The starting design was a 126-residue nanobody aimed at the 50S ribosomal protein L7ae from Clostridia. Residues are numbered sequentially along each chain, with no antibody numbering scheme.

Target: MNHNKALNLLGFAQRAGKIISGEACTAFIKQKKVFLIILAQDASDNTKNQIIPLCRQYKIPFLELGSKIDLGISIGKSPRAVIGVLEKNFADAIWKTFY

Starting design: QVQLQESGGGLVAAGGSLRLSCAASGNTDDINLTGWYRQAPGKERELVASILAGGITFYADSVKGRFTISRDNAKNTVYLAMASLKPEDTAVYYCAAILYSTSIGPGNLASQMNYWGQGTQVTVSS

Folding the sequences together gives this model.
């Protein structure tokens, strides 16, 4: 597993306009516009308790990766607890980095 | 709360095909990832293929193009279709799962599995 490669892929996806982050992720999960959710490893219990049941309900896979700071830096923003990947090809590529 | 049962193993000639099944029971809506592993005698267990909720798949390089992982949601069953089998594919094949209640993070995927099946033997004769 190379987490730097996964974070770099998030940056590419952001530049392609295929990233949603923060509180807007809940609406996008419910609309099935998200192919993969990334949670920061240091996301609060409140955030995890909000996001994980939605992923289960709408059959959206989720992974933990990096810190809130790492995720923010990867997409050129302030710290983020939750990132949604909006395109299957990016989701596939990110998942492959976990092997 | 989840049980996994493999089936479909057996003896097959090189070049042949088999389809393994991993039937899940219990709280199957809690499954985020299902994976197939294999272990040959004297070797460590290795990931063969996996499928995430939503259908994102992964294949080890050694099986890519020959094996296909798929899911039948109505039957709560994940399949591993194995074609062009080689003697090197001989192993006990295990089904494993990670739940939504447990995160998938960096590191060894096998050590993150919540549940394992009992295994099914696949033997490929030359």
């Amino acid at each position: 597993m190379n987490h730097n490669k996964a974070l770099n892929l998030l940056g590419f996806a952001q530049r392609a306009g295929k990233i949603i982050s923060g509180e807007a992720c809940t609406a996008f999960i419910k609309q099935k516009k998200v192919f993969l959710i990334i949670l920061a490893q240091d996301a609060s219990d409140n955030t995890k308790n909000q996001i994980i049941p939605l992923c289960r309900q709408y059959k959206i896979p989720f992974l933990e990766l990096g810190s809130k700071i790492d995720l923010g830096i990867s997409i050129g923003k302030s710290p983020r607890a939750v990132i949604g990947v909006l395109e299957k090809n990016f989701a596939d590529a990110i998942w492959k980095t976990f092997y | 709360q989840v049980q996994l049962q493999e089936s479909g193993g057996g003896l097959v000639a090189a070049g042949g095909s088999l389809r393994l099944s991993c039937a899940a029971s219990g709280n199957t809506d809690d499954i985020n990832l299902t994976g197939w592993y294999r272990q040959a005698p004297g070797k460590e267990r290795e990931l063969v293929a996996s499928i995430l909720a939503g259908g994102i798949t992964f294949y080890a390089d050694s099986v890519k193009g020959r094996f296909t992982i798929s899911r039948d949601n109505a039957k709560n069953t994940v399949y591993l279709a194995m074609a062009s089998l080689k003697p090197e594919d001989t192993a006990v094949y295990y089904c494993a799962a990670i739940l939504y209640s447990t995160s998938i993070g960096p590191g060894n995927l096998a050590s993150q599995m919540n549940y394992w099946g009992q295994g099914t033997q696949v033997t490929v004769s030359s």

All structures and outcomes here came from prediction, so real binding may differ.

The nanobody sat across target strand residues F62 to E64 and the helix carrying W95. In CDR1, D29 and D30 formed salt bridges with target K59 and R56. CDR2 covered target P61 and the helix face, while framework L47 met target Y99. From CDR3, Y100 lay against target C55, R56, I60 and F62, and I104 paired its backbone with target E64.

Each mutant was built on the best design so far, the incumbent, and compared with it. Substitutions always refer to the nanobody.

## Mutant 1: D29Y

D29Y put an aromatic ring in place of the CDR1 aspartate that paired with target K59. The substitution was predicted to be harmless, but brought no gain and was not kept. Y29 rested against target R56 and hydrogen-bonded to K59 through its backbone, which may have offset the lost salt bridge.

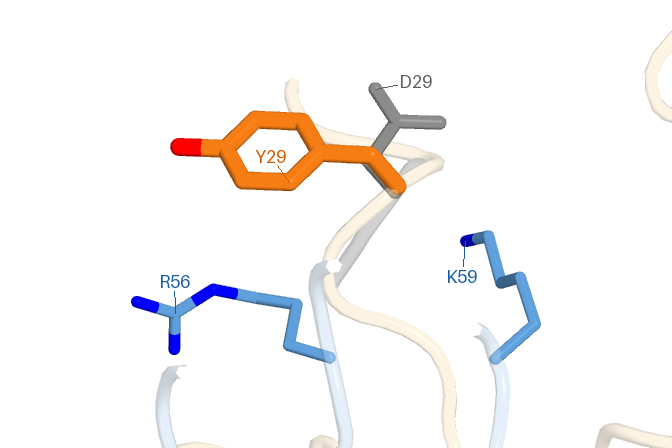
D29Y beside target R56 and K59, with the old side chain in gray, the new one in orange and target residues in blue. Each close-up shows one of several predicted models, with close polar atoms joined by dashes; the description keeps to bonds found in a majority of the models.

## Mutant 2: P106S

In CDR3, P106S replaced a proline that lay against target M1 and Q41. Computed binding went down sharply. Serine only grazed those residues and target E64 and F98. A small polar side chain probably offered too little nonpolar surface to hold this part of the loop against the target.

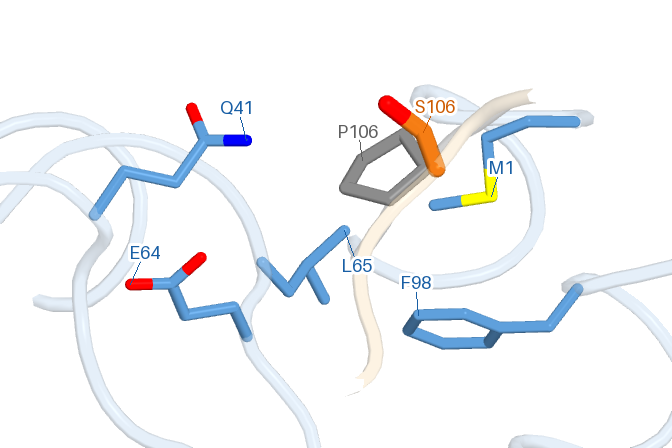
P106S with target M1, Q41, E64, L65 and F98.

## Mutant 3: G105T

G105T added a side chain to a CDR3 glycine that just brushed target E64 and F98. This was predicted to be helpful, and the mutant became the incumbent.

Threonine itself made only faint contact with target Q41, E64 and F98. Nearby, however, binder P106 left target M1 and settled on F98, and binder Y100 gained a hydrogen bond to the backbone of target C55. Threonine allows fewer backbone shapes than glycine, so it may have acted by steadying the loop.

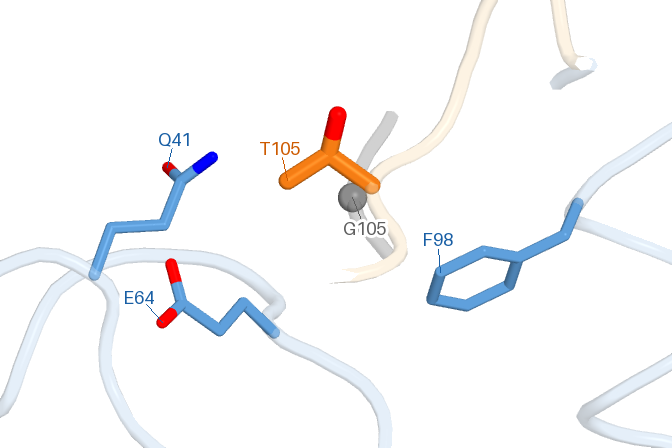
G105T with target Q41, E64 and F98.

## Mutant 4: I104V

I104V removed one carbon from the CDR3 residue that pressed on target L63 and W95 and paired backbones with E64. It was predicted to be highly damaging.

Valine kept all those contacts and added target F98, while binder A53 and G54 reached target K59 and binder P106 reached L65. The contacts did not explain the loss, though valine may have filled the hydrophobic space less snugly.

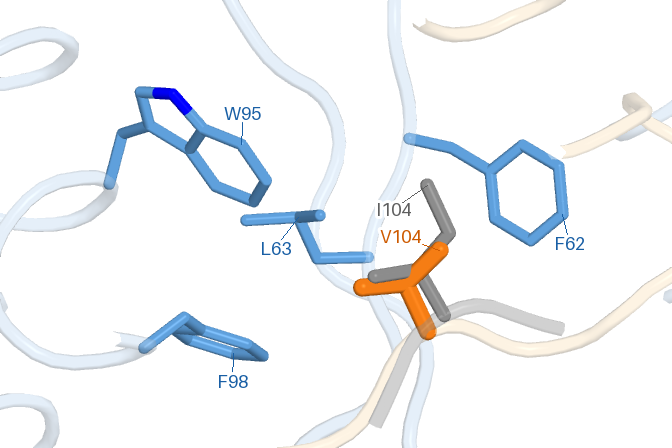
I104V with target F62, L63, W95 and F98.

## Mutant 5: F58K

The CDR2 ring that leaned on target K96 and Y99 became a flexible, charged chain in F58K. Computed binding stayed about level, and the incumbent remained. Lysine touched both residues and hydrogen-bonded to their backbones, and binder S50 gained a hydrogen bond to target W95. Its long carbon chain and polar tip apparently made up for the ring.

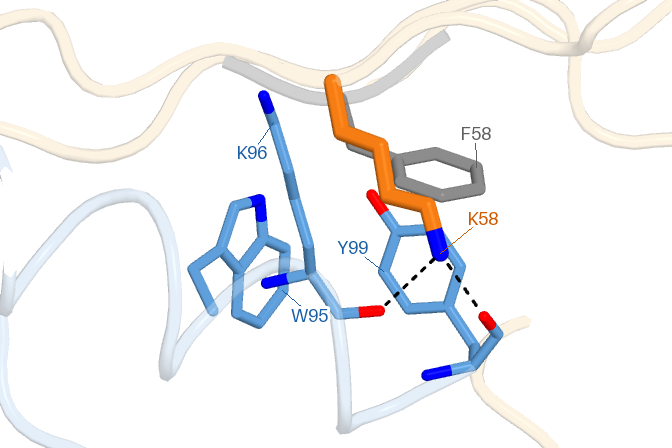
F58K with target W95, K96 and Y99.

## Mutant 6: S103K

S103K exchanged a CDR3 serine that touched and hydrogen-bonded to target E64 for lysine. The prediction was that this was harmful. Lysine still lay against E64, but lost the hydrogen bond and brought its positive charge close to target K48. Repulsion was the likely cost, a reminder that an acidic neighbor does not make the whole site suitable for a basic residue.

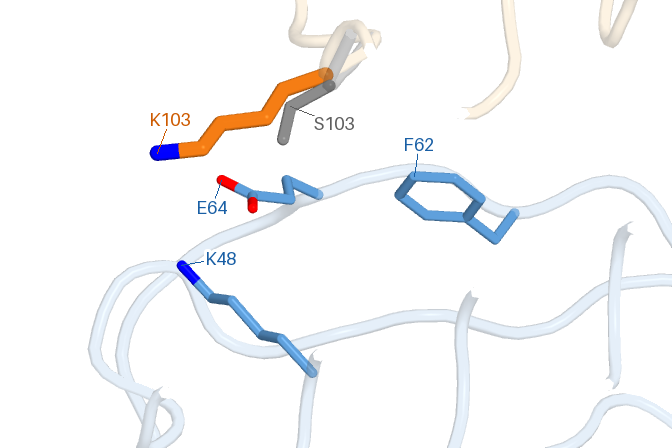
S103K with target K48, F62 and E64.

## Mutant 7: L52I

L52I moved the branch point of the CDR2 leucine that contacted target P61 and W95. Computed binding fell steeply.

Isoleucine touched the same pair, but binder N32 lost its hydrogen bond to target F62, and binder Y100 lost its bond to C55 and its packing on I60. Branching next to the backbone may have shifted how the nanobody sat, disturbing both other loops.

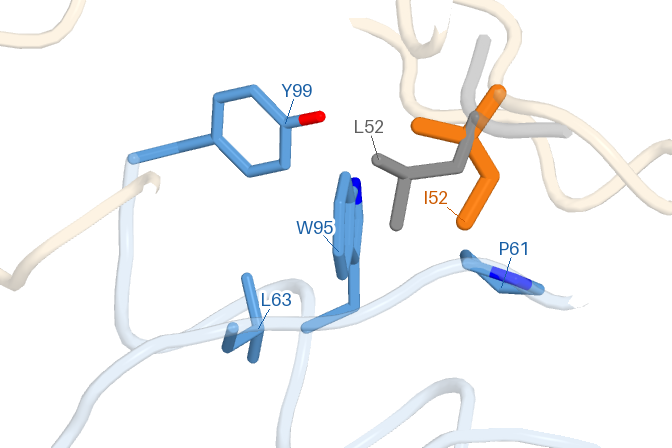
L52I with target P61, L63, W95 and Y99.

## Mutant 8: P106M

P106M placed a long, flexible side chain where the incumbent's proline rested on target F98. Computed binding went up, and this mutant took over, carrying G105T with it.

Methionine reached target N2, H3, L65, T97 and F98, spanning the first helix, the strand and the last helix. Together with the serine result, this suggested a partly hydrophobic hollow that rewarded nonpolar bulk and that proline had only begun to fill.

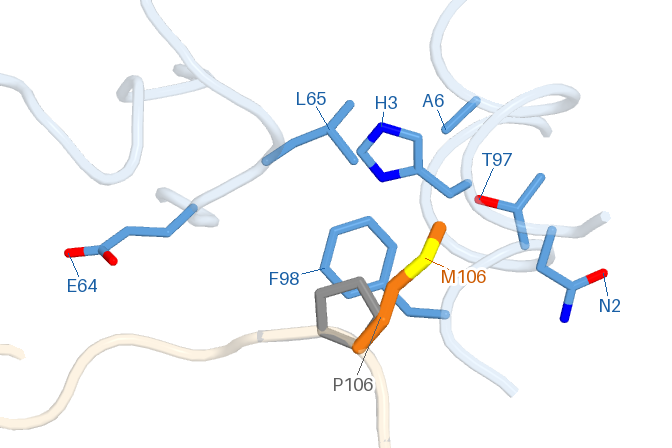
P106M with target N2, H3, A6, E64, L65, T97 and F98.

## Mutant 9: G55W

In G55W, the largest side chain replaced a CDR2 glycine that scarcely reached target K88. The substitution was predicted to be damaging.

Tryptophan lay against target F35, P61 and K88, and binder I56 also met P61, but binder Y100 lost its packing on target I60. The added surface may have been outweighed by strain in a turn suited to glycine, or by the disturbance at Y100.

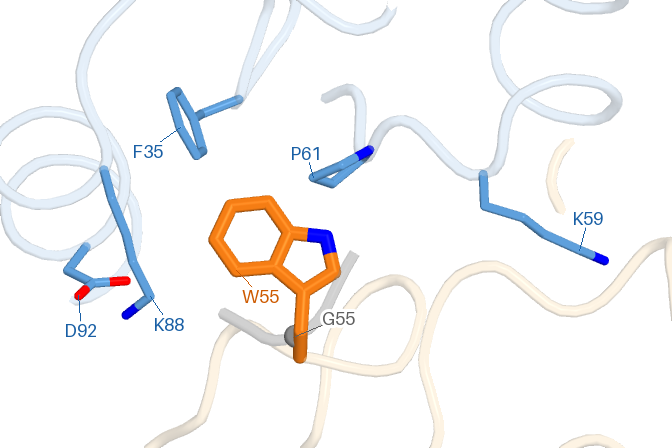
G55W with target F35, K59, P61, K88 and D92.

## Mutant 10: S103A

S103A removed the hydroxyl through which the CDR3 serine could hydrogen-bond to target E64. It was predicted to be tolerated, without improving on the incumbent, so serine stayed. Alanine still touched E64. The hydrogen bond therefore seemed to be worth little, and lysine's earlier penalty more likely came from charge or size.

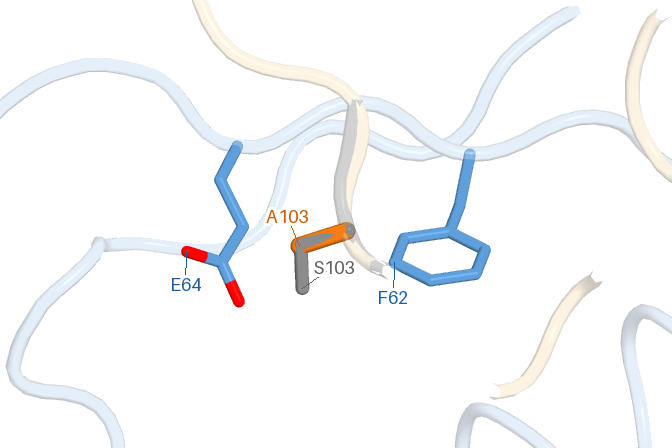
S103A with target F62 and E64.

## Mutant 11: N32D

N32D turned the CDR1 amide that hydrogen-bonded to the backbone of target F62 into a carboxylate. This was predicted to be severely harmful. The mutant could not be placed on the target with confidence, so its contacts were unknown. Aspartate cannot donate a side-chain hydrogen bond, and it may have left a negative charge facing a backbone carbonyl.

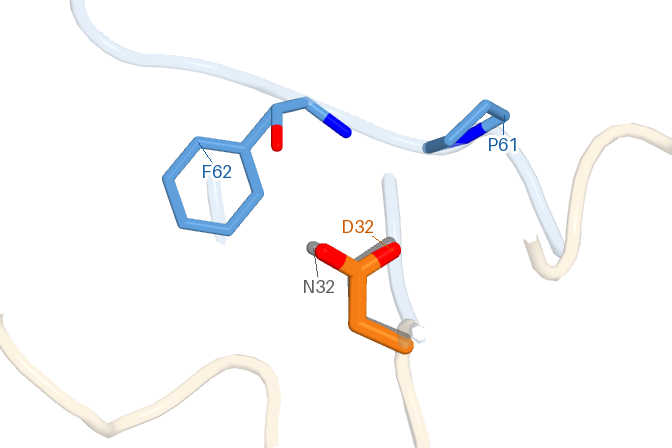
N32D laid onto the earlier design's pose, with target P61 and F62.

## Mutant 12: N32Q

N32Q lengthened the same asparagine, bonded to the target F62 backbone, by one carbon. The change was predicted to be advantageous and joined G105T and P106M in a new incumbent.

Glutamine kept the hydrogen bond and also packed against F62, although binder A53 left target P61 and binder F58 left K96. The site seemed to want a neutral hydrogen-bond donor, and the extra reach probably improved the fit.

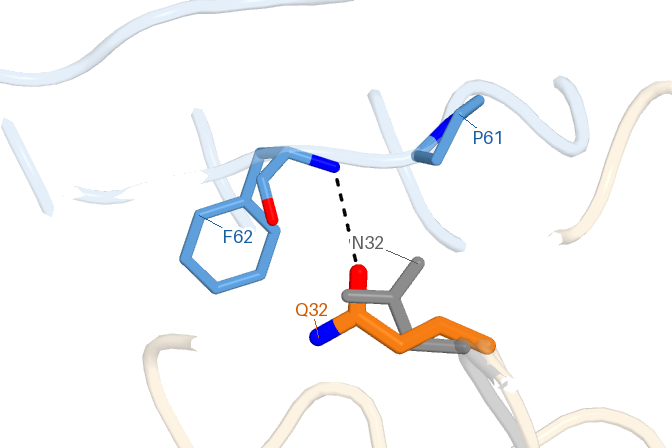
N32Q with target P61 and F62.

## Mutant 13: Y100V

The CDR3 tyrosine replaced in Y100V packed against target C55, R56, I60 and F62 and hydrogen-bonded to the backbones of C55 and I60. Computed binding dropped far below the incumbent's. Valine retained only R56, and binder Q32 lost its hold on target F62. A short side chain presumably left this pocket largely empty.

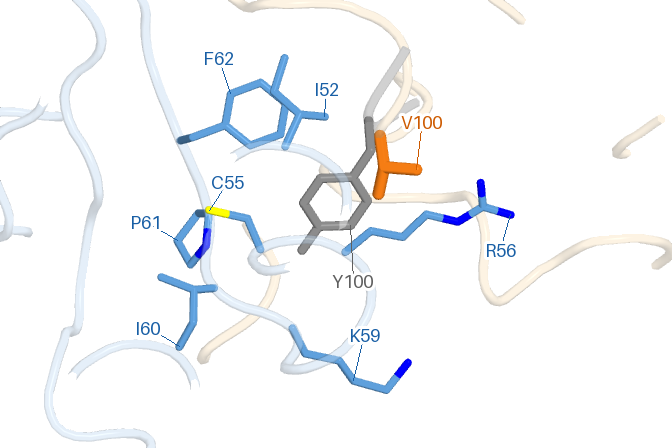
Y100V with target I52, C55, R56, K59, I60, P61 and F62.

## Mutant 14: Y100S

Y100S offered a hydroxyl without a ring to the same pocket between target C55, R56, I60 and F62. It too was predicted to be very damaging. Serine touched only R56, binder D29 lost its salt bridge to target K59, and binder M106 left L65. A hydroxyl so near the backbone apparently could not stand in for tyrosine.

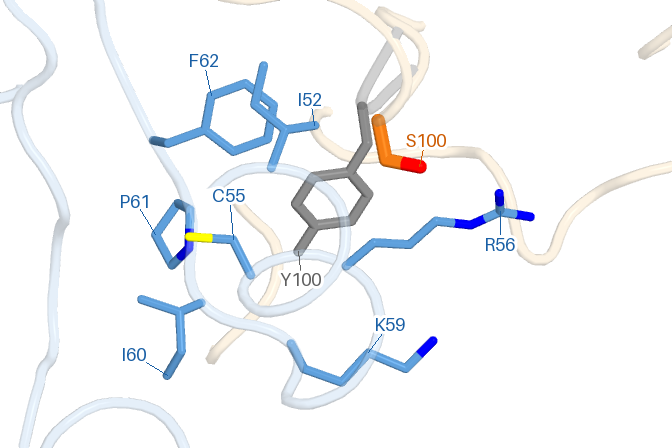
Y100S with target I52, C55, R56, K59, I60, P61 and F62.

## Mutant 15: L52P

L52P introduced proline at the CDR2 position bridging target P61 and W95. Computed binding went down. Proline kept W95 but lost P61, while binder I56, Y100 and M106 lost contact with target A91, I60 and L65, respectively. As with isoleucine, the effects spread, suggesting that leucine's shape helped seat the whole interface.

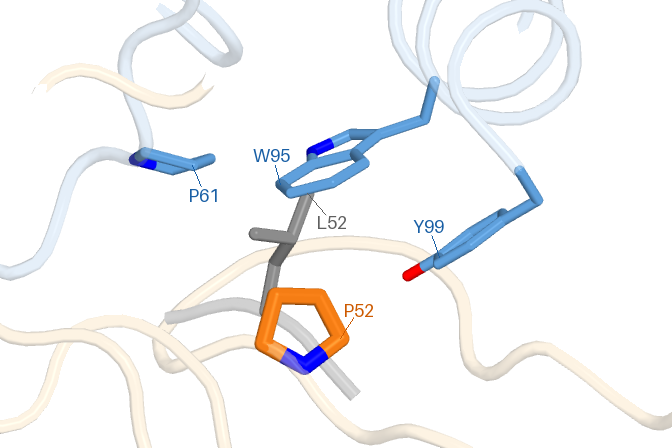
L52P with target P61, W95 and Y99.

## Mutant 16: Y100I

Y100I set a larger aliphatic residue in place of the tyrosine that engaged target C55, R56, I60 and F62. The predicted harm was large. Isoleucine reached only R56, and binder A53 lost contact with target K59. Hydrophobicity alone seemed insufficient: like valine and serine, it lacked tyrosine's reach and made neither hydrogen bond.

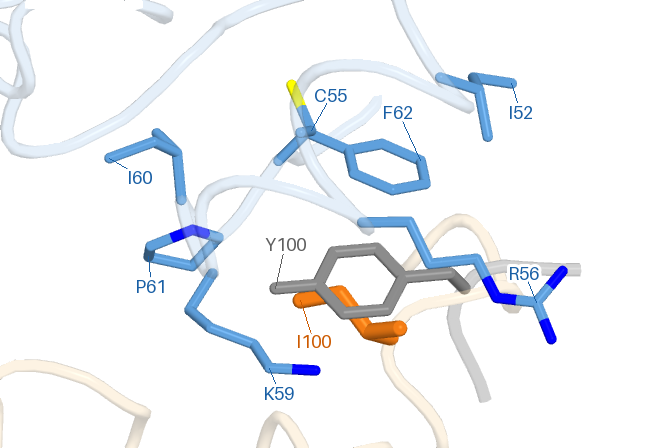
Y100I with target I52, C55, R56, K59, I60, P61 and F62.

## Mutant 17: F58Y

F58Y added a hydroxyl to the CDR2 ring, which by then rested only on target Y99. It was predicted to be harmless, and the incumbent stood. Tyrosine made the same contact and gained no hydrogen bond. With lysine also tolerated, this looked like a permissive edge of the interface.

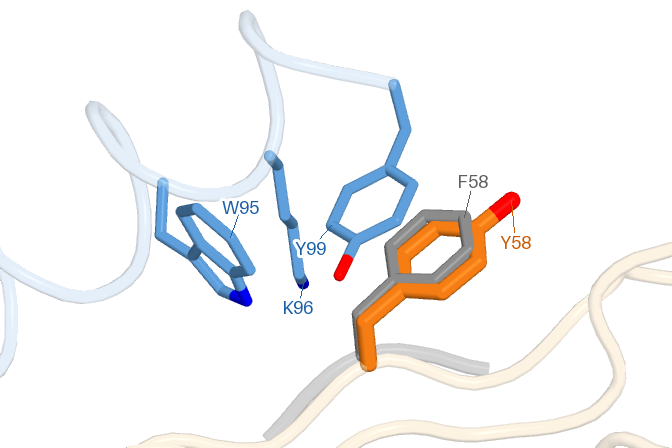
F58Y with target W95, K96 and Y99.

## The final design and the target's preferences

The best design was mutant 12, carrying N32Q+G105T+P106M. Its computed binding was far better than the start's, and its interface was predicted with confidence.

Final design: QVQLQESGGGLVAAGGSLRLSCAASGNTDDIQLTGWYRQAPGKERELVASILAGGITFYADSVKGRFTISRDNAKNTVYLAMASLKPEDTAVYYCAAILYSTSITMGNLASQMNYWGQGTQVTVSS

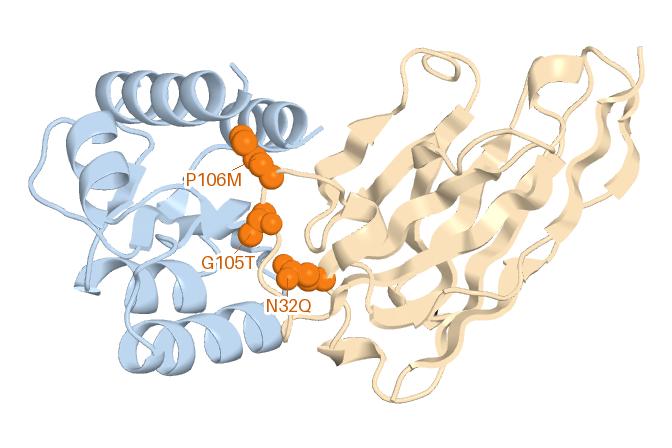
The final complex, with the target in pale blue, the nanobody in pale orange and the side chains that differ from the start as orange spheres.

The predictions favored an interface carried by binder Y100, L52, I104, Q32 and M106. Tyrosine at 100 supplied a ring and hydrogen bonds for the pocket between target C55 and F62. Leucine at 52 and isoleucine at 104 met target W95, and even close relatives fared much worse there. Position 32 favored a neutral amide, preferably glutamine, for the F62 backbone. Position 106 favored a long nonpolar chain reaching target L65 and F98, with threonine preferred to glycine at 105.

Binder positions 29 and 58 had room for variation, and 103 accepted either small residue. The predictions argued against a negative charge at 32, lysine at 103 near target K48, tryptophan at 55, serine at 106 and smaller side chains at 100. Above all, they favored close fit and an undisturbed core over simply adding contacts.